The target is a nonstructural protein from a Microviridae virus. The site is a largely nonpolar surface where a helix lies beside several strands and loops, with a few charged residues at its edges.

Target sequence: MKTILCSIFDIKSGVYTAPSAFMNDATAIRSATILRADPASPMYAHPEDYVLYKIGEFENTDCSITMETPPIPLGKFIEFKVPAAPTAVDPKNENDPRLEEAKS

The starting design is an 88-residue helical minibinder: SAITKEQEKEIKELKKEYNELLKKYGDYYSGNEDLLALAFLAAEFALIDFDEIYEDGEDSEEEVQFFLEQVRQSLAALKKAAEAAAAN

Predicted structure:
Amino acid sequence: MKTILCSIFDIKSGVYTAPSAFMNDATAIRSATILRADPASPMYAHPEDYVLYKIGEFENTDCSITMETPPIPLGKFIEFKVPAAPTAVDPKNENDPRLEEAKS
Amino acid sequence: SAITKEQEKEIKELKKEYNELLKKYGDYYSGNEDLLALAFLAAEFALIDFDEIYEDGEDSEEEVQFFLEQVRQSLAALKKAAEAAAAN
Repeated sequence: MKTILCSIFDIKSGVYTAPSAFMNDATAIRSATILRADPASPMYAHPEDYVLYKIGEFENTDCSITMETPPIPLGKFIEFKVPAAPTAVDPKNENDPRLEEAKS
Repeated sequence: SAITKEQEKEIKELKKEYNELLKKYGDYYSGNEDLLALAFLAAEFALIDFDEIYEDGEDSEEEVQFFLEQVRQSLAALKKAAEAAAAN
């Protein structure tokens, strides 16, 4: 099975994260879009400071890596648009979202 | 989806462990820079990546095993980084 390897570059600190494997460029971008939408992640507050890079491909049957030289920018996190999520915006702020709470 | 009941239970437990670590050490993630912050980022990215494979619904057993192992490894690295941070 062949996967792509991606890393997040932090423009402010000048460092790359440990690489993560994805099925293809599209799944990496979708995952990055979700990461941008997570308030716990630094990409939520400062999406302009992070770049998603494709750095290579990994083949798990023989542990071979093909490097991208230079790394290919898939986009800045600010470019990964999250559609407004109507029900996820507020439930934790107001109350516990559990099914059996007094307020549904 | 090729995910088994056992793998589905495991990913739920791994997410629970991640959230417990975030609750205890989340100041490092949001305040950021260090090896611990990078370990949080890698673990969250791996969890999201696994969910994307699951939601696509065309995953194979090989794909589920590969991406679940990526979650296991990233979470193990996060636990180690958190323990090292707590030792100070």

All structures here are models, and it is computation, not experiment, that decides whether a change strengthens binding, weakens it or leaves it alone. Each mutant is built on and compared with the current lead, initially the starting design. Mutations are always in the binder, and the target's residues are labelled as such.

## Mutant 1

What does L41R+F45I+E62D do? In the binder's second helix, L41 touches target I8, T17, L35 and M43, and F45 nestles among target I8, F22, S31, A32, L35 and L52. E62, in the third helix, meets target M1.

Prediction: The combination is computed to be strongly unfavorable. No reliable binding mode emerges, so the new contacts are unknown. Putting a charge on a greasy patch while removing its neighboring ring is a plausible cause.

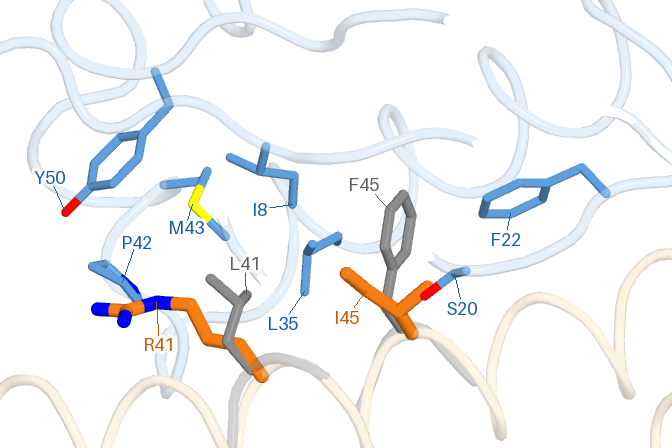
F45I and L41R, laid onto the earlier pose near target I8, F22, L35 and M43, with old side chains gray, new ones orange and target residues blue. Only one of the repeated predictions is pictured each time, with dashes for its possible hydrogen bonds; the discussion ignores those that don't recur across predictions.

## Mutant 2

How does E44S+F45V+E52F fare? Flanking the F45 ring, E44 lies against target L35 and near the like-charged target D38, while E52 forms a salt bridge with target R30.

Prediction: A large predicted loss, again without a trustworthy pose. Valine may be too short for position 45, and its β-branching suits helices poorly.

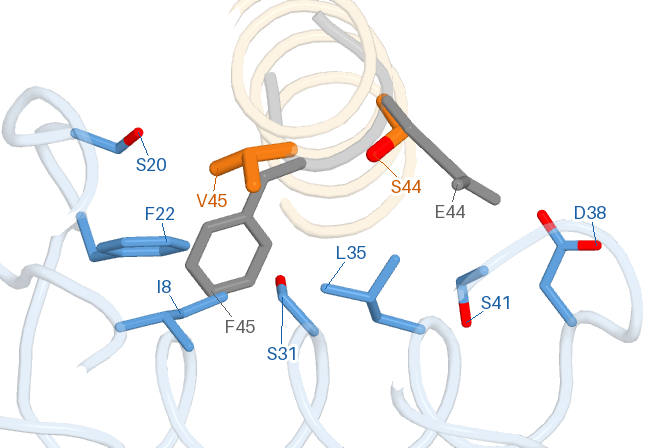
F45V and E44S, laid onto the earlier pose near target F22, L35 and D38.

## Mutant 3

What follows from L41W+I53W+E63M? L41 occupies the patch around target L35 and M43, I53 touches target M23, and E63 touches target M1 and M23.

Prediction: The mutant is predicted to be damaging, and it docks differently. W41 now meets target I34, A37, P83 and P86 and hydrogen-bonds to the backbone of target A84. W53 finds no stable partner, while M63 keeps the old ones. Tryptophan may be too bulky for the original arrangement.

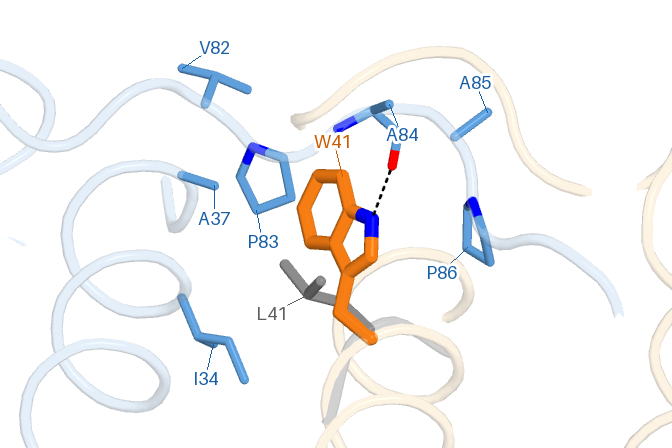
L41W near target I34, A37, P83, A84 and P86, with the old binder laid onto the new pose.

## Mutant 4

What about L22M+D49N+F66K? L22, in the first helix, touches target A40, and D49 touches target F22. F66 spreads across target M1, T3, A21, F58 and N60.

Prediction: This set is predicted to be highly deleterious. The binder shifts, M22 loses contact, and K66 retains only target M1 and N60, although N49 adds a hydrogen bond to the backbone of target A21. A charged, flexible chain probably cannot replace the ring's broad face.

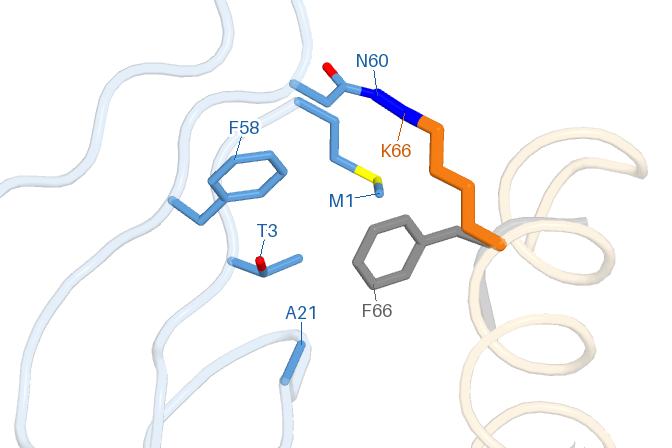
F66K beside target M1, T3, A21, F58 and N60.

## Mutant 5

Where does I48L+F66L+F67H lead? I48 rests on S31, I34 and L35 of the target helix. F66 covers the patch around target F58, and F67 lies over target A21, F22 and M23.

Prediction: To a predicted loss and a different pose. L48 only grazes target R30, L66 only grazes target M23, and H67 keeps target M23 alone. Altering three nonpolar anchors together may leave too little to seat the binder.

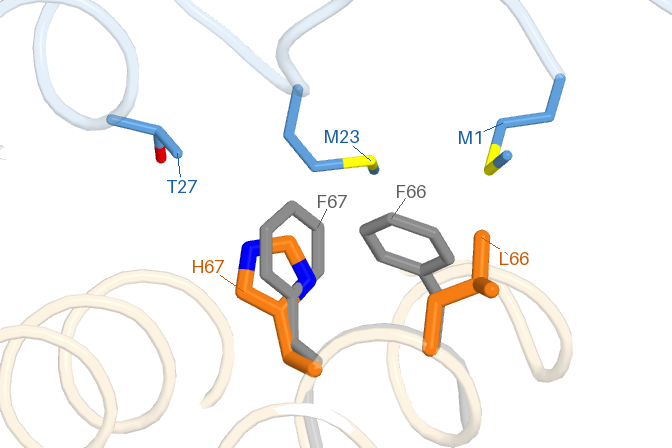
F66L and F67H near target M1, M23 and T27, with the old binder laid onto the new pose.

## Mutant 6

How does Y29H+D49S+F66Q compare? Y29 lies along the target loop at A40, S41 and P42, D49 touches target F22, and F66 spans target M1 across to F58.

Prediction: It is computed to be unfavorable. The pose shifts, with H29 and S49 keeping the same partners. Q66 touches target M1 and hydrogen-bonds to target N60, which seemingly does not repay the lost aromatic packing.

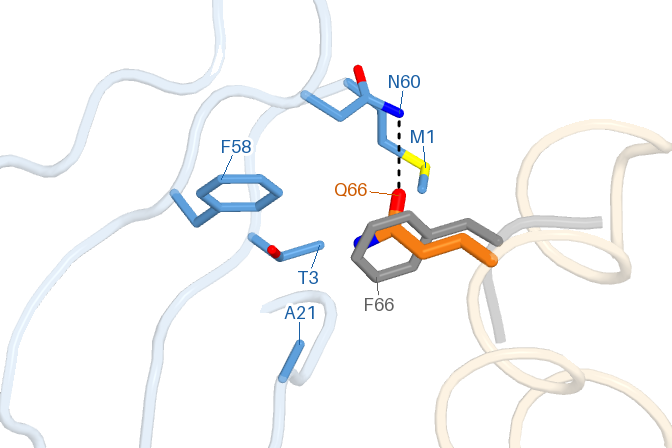
F66Q beside target M1, T3, A21, F58 and N60.

## Mutant 7

What is the effect of D49T+E52D+F66M? D49 sits against target F22, E52 pairs with target R30, and F66 covers the patch that includes target A21 and N60.

Prediction: A large predicted loss. T49 and D52 preserve their contacts, salt bridge included. The binder shifts, however: M66 misses target A21 and N60, and L41 leaves target I8. Position 66 may need a flat ring as well as hydrophobicity.

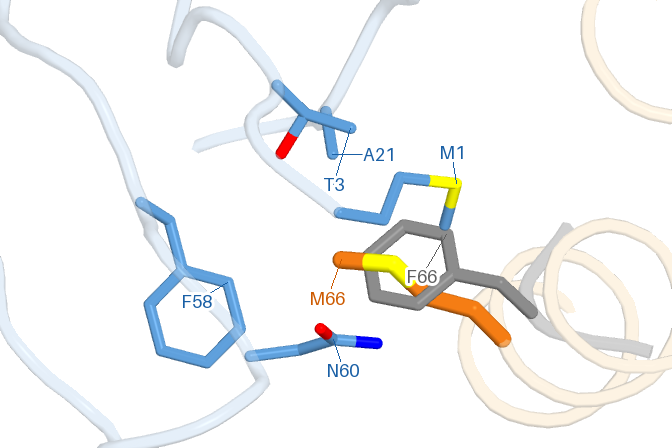
F66M beside target M1, T3, A21, F58 and N60.

## Mutant 8

What happens with L41I+D49N? L41 contacts target I8, T17, L35 and M43, and D49 lies on target F22.

Prediction: The pair is predicted to be strongly advantageous and becomes the current lead. In a shifted pose, I41 touches target T17, P42 and M43, N49 stays on target F22, and binder L38 reaches target V15. Isoleucine may fit the loop better, and a neutral amide should be easier to bury than a carboxylate, but the two effects cannot be separated.

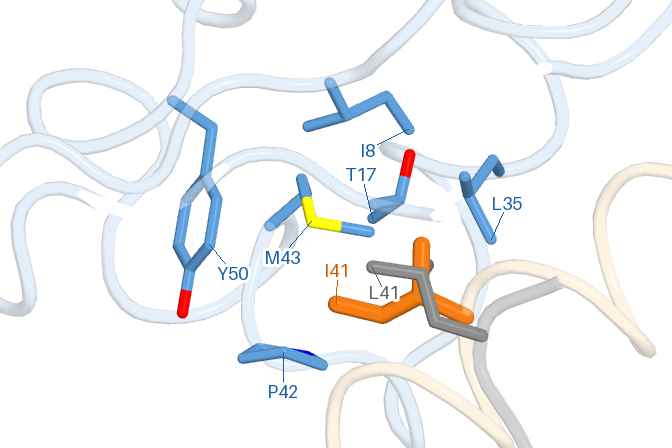
L41I among target I8, T17, L35, P42 and M43.

## Mutant 9

What does Y18F+L38S+E63M change? Y18 has no persistent target contact, L38 touches target V15 and T17, and E63 now touches only target M23.

Prediction: The changes are predicted to be neutral, and the current lead stays. F18 remains off the interface, S38 just brushes target T17, and M63 keeps target M23. These positions appear peripheral.

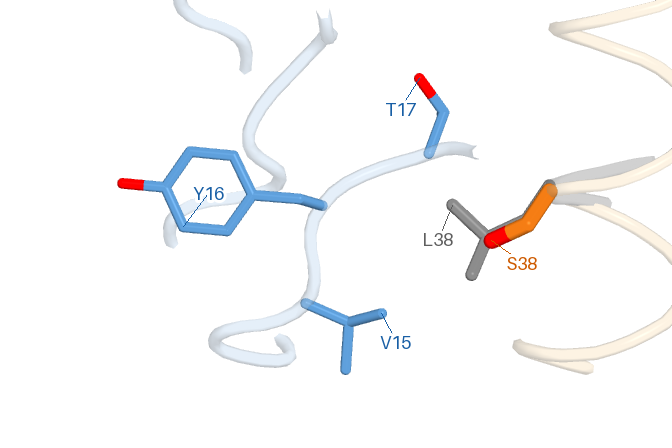
L38S beside target V15, Y16 and T17.

## Mutant 10

How does the target receive E44R+F45L+E52L? E44 touches target L35 near the acidic target D38, and F45 reaches in toward target I8 and A32. E52 touches target I34 and pairs with target R30.

Prediction: The trio is predicted to be beneficial, and all three mutations carry forward. R44 forms a salt bridge with target D38. L45 makes a smaller footprint on target F22 and S31, while L52 gives up its ion pair and lies along target R30, S31 and I34. Turning repulsion into attraction is an appealing explanation, though no mutant isolates it.

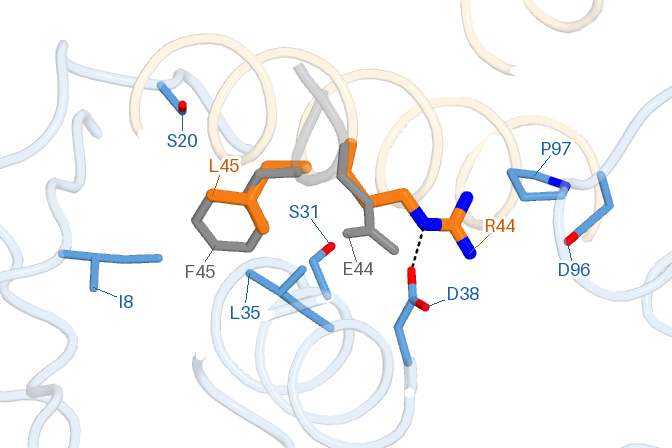
F45L and E44R near target I8, S31, L35 and D38.

## Mutant 11

What comes of Y29I+N49V+L52F? Y29 covers target A40, S41 and P42, N49 touches target F22, and L52 rests on target R30, S31 and I34.

Prediction: This mutant is computed to be unfavorable. V49 keeps its partner and F52 adds target T27, but I29 scarcely reaches target A40. Losing the ring's coverage of that loop may be the cost.

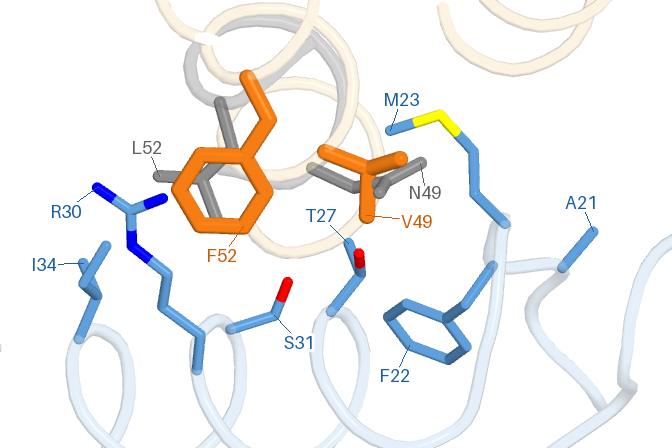
L52F and N49V near target F22, T27, R30, S31 and I34.

## Mutant 12

What does L22H+I53V do? L22 touches target A40, and I53 touches target M23.

Prediction: The pair is predicted to be tolerated, with no real gain, and is not kept. H22 only skims target A40 and V53 loses contact, suggesting that neither original contact contributes much.

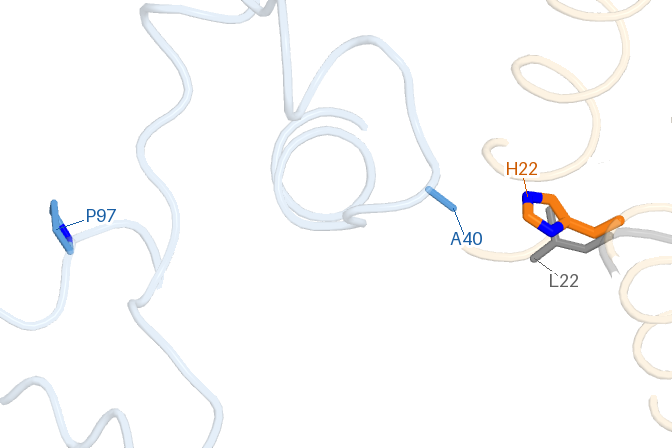
L22H near target A40 and P97.

## Mutant 13

And L22H+L38N+L47I? L22 meets target A40, L38 now meets only target T17, and L47 has no lasting target contact.

Prediction: The result is computed to be neutral, so the current lead stands. H22 again skims target A40, N38 keeps target T17, and I47 stays off the interface. Binder N49 and E62 gain hydrogen bonds while Y29 loses part of its loop contact, changes that may cancel.

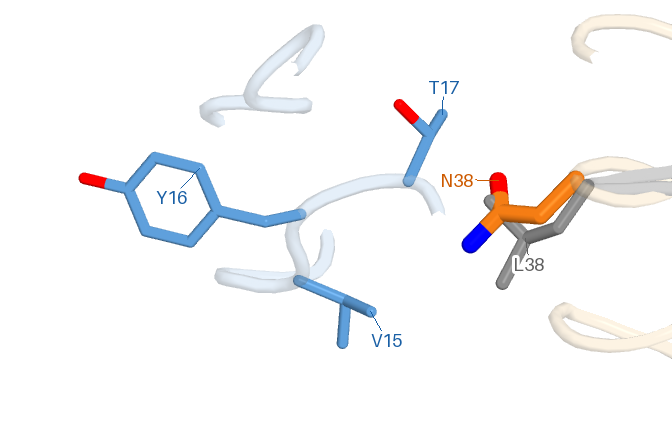
L38N beside target V15, Y16 and T17.

## Mutant 14

How does I41V+I48L+F67L perform? I41 touches target P42 and M43, I48 touches target S31, I34 and L35, and F67 covers target A21, F22 and M23.

Prediction: It is predicted to be severely damaging. V41 loses target P42, L48 loses target L35, and L67 retains only target M23. Each swap looks conservative, but together they probably thin the packing across the site.

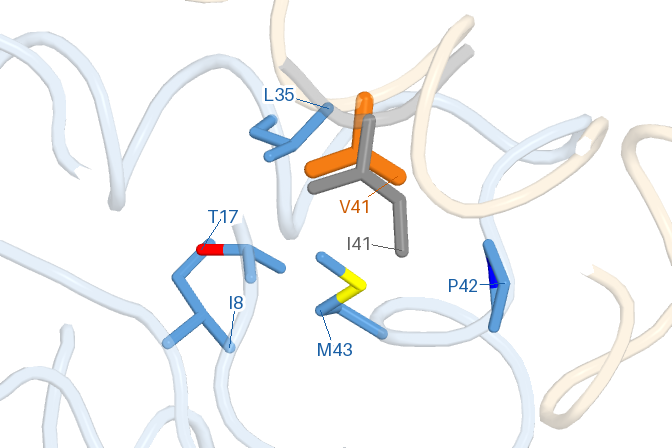
I41V near target T17, L35, P42 and M43.

## Mutant 15

What results from N49Y+F66M+Q70G? N49 touches target F22, F66 covers the patch around target F58, and Q70 rests on target A21 and hydrogen-bonds to its backbone.

Prediction: A large predicted loss, with a shifted pose. Y49 adds target T27 and a hydrogen bond to the backbone of target M23. However, M66 keeps only target M1 and N60, and G70 loses contact. The third helix likely loses its grip, and glycine may also destabilize it.

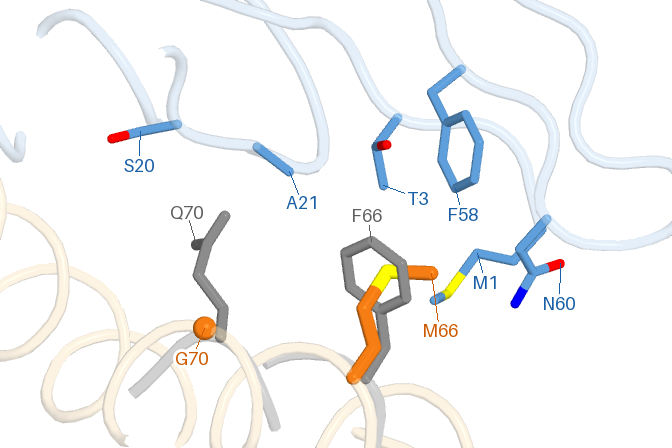
F66M and Q70G near target M1, T3, A21, F58 and N60.

## Mutant 16

What about N19S+N49E+F67W? N19 has no regular target partner, N49 touches target F22, and F67 lies over target A21, F22 and M23.

Prediction: The set is computed to be strongly unfavorable. S19 stays off the interface, E49 hydrogen-bonds to target T27, S31 and the M23 backbone, and W67 adds target T3. Yet binder Q70 leaves target A21, and E63 leaves target M23. The larger ring may crowd its neighbors, and burying a charge at 49 may be costly.

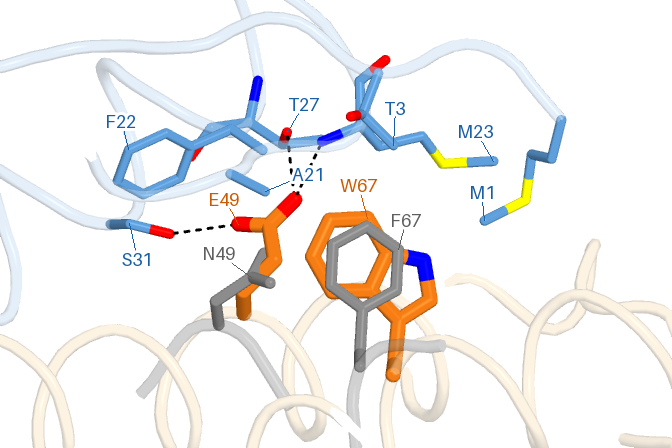
F67W and N49E near target T3, A21, F22, M23, T27 and S31.

## Mutant 17

What does D34I+A42V+Y54I bring? All three positions lie in the second helix, and none consistently touches the target.

Prediction: A predicted gain, making this the current lead. I34 reaches target S13 and V42 reaches target T17, while I54 stays off the interface. Binder L38 regains target V15, and E55 forms a salt bridge with target R30. Extending the interface at its edges probably helps.

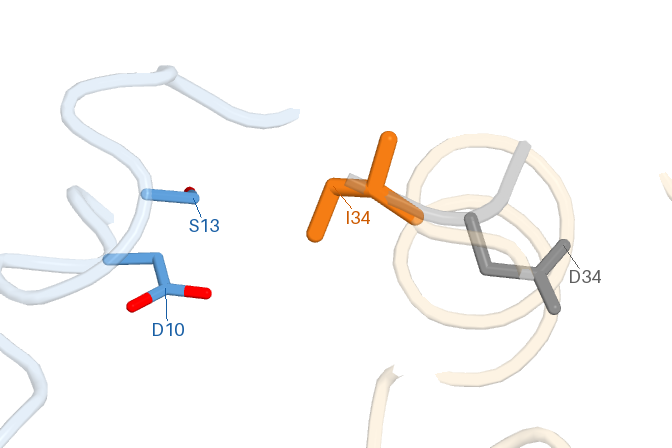
D34I near target D10 and S13.

## Mutant 18

How does L45Y+L52M fare? L45 touches target F22, S31 and L35, and binder L52 lies on target R30, S31 and I34.

Prediction: The pair is predicted to be deleterious. Y45 adds target I8, A32 and L52 and hydrogen-bonds to the backbone of target A28, while M52 trades target I34 for T27. The contacts alone do not explain the loss, although burying a hydroxyl can be expensive.

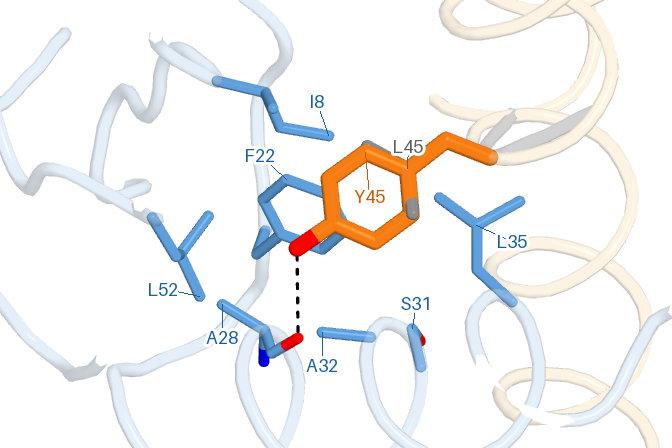
L45Y among target I8, F22, A28, S31, A32, L35 and L52.

## Mutant 19

What is the effect of Y29F+I48L+E55D? Y29 covers target A40, S41 and P42, I48 touches target S31, I34 and L35, and E55 pairs with target R30.

Prediction: These mutations are predicted to be damaging. F29 keeps only target P42, L48 loses target S31, and the shorter D55 loses the salt bridge. Small changes in reach and shape seem to add up.

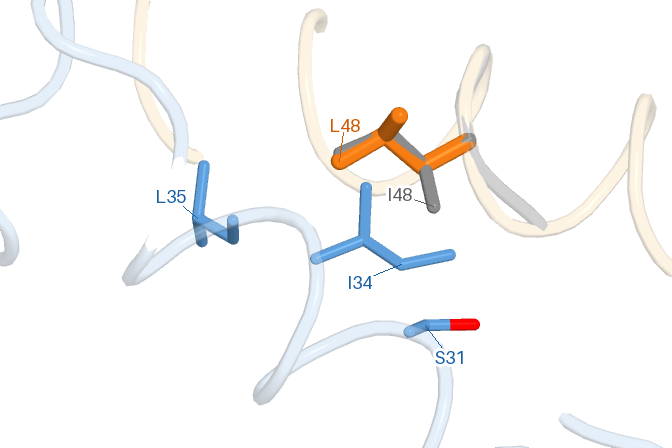
I48L beside target S31, I34 and L35.

## What this target wants

The best design is mutant 17, which carries D34I+L41I+A42V+E44R+F45L+D49N+E52L+Y54I. Its interface is modelled with confidence, and its predicted binding is far better than that of the starting design.

Final sequence: SAITKEQEKEIKELKKEYNELLKKYGDYYSGNEILLALAFIVARLALINFDLIIEDGEDSEEEVQFFLEQVRQSLAALKKAAEAAAAN

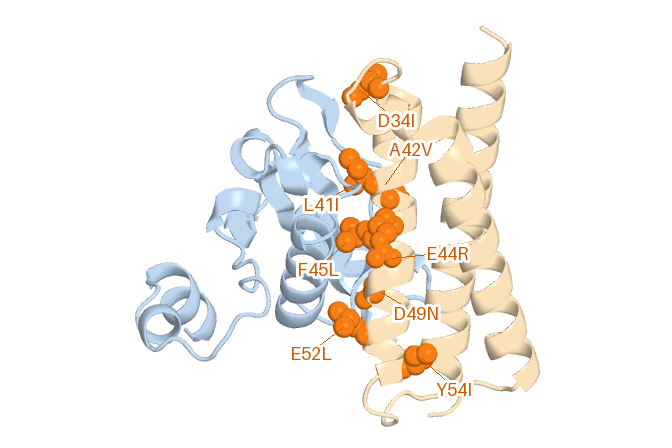
The final complex, with the target pale blue, the binder pale orange and side chains that differ from the start as orange spheres.

Because mutations always come in groups, preferences at single positions are inferences. The predictions favor a row of aliphatic side chains on the binder's second helix: I41 against target P42 and M43, then L45, I48 and L52 along the target helix. Binder I34 and V42 extend this row to target S13 and T17, and a neutral N49 sits over target F22. At the edges, the favored charges complement the target, with binder R44 facing target D38 and binder E55 facing target R30.

The predictions also favor three binder rings: Y29 on the target loop at A40 to P42, F66 on the patch around target F58, and F67 over target A21 to M23, supported by the hydrogen bond from Q70 to the target backbone. Binder positions 22, 38, 53 and 63 appear more forgiving.

Every mutant that replaces one of those rings or carries I48L is a predicted loss. The predictions likewise argue against arginine, tryptophan or valine at 41, and against β-branched residues or tyrosine at 45. Extra contacts or hydrogen bonds do not reliably improve predicted binding, so the favored approach is to preserve the fit of these anchors and build outward from them.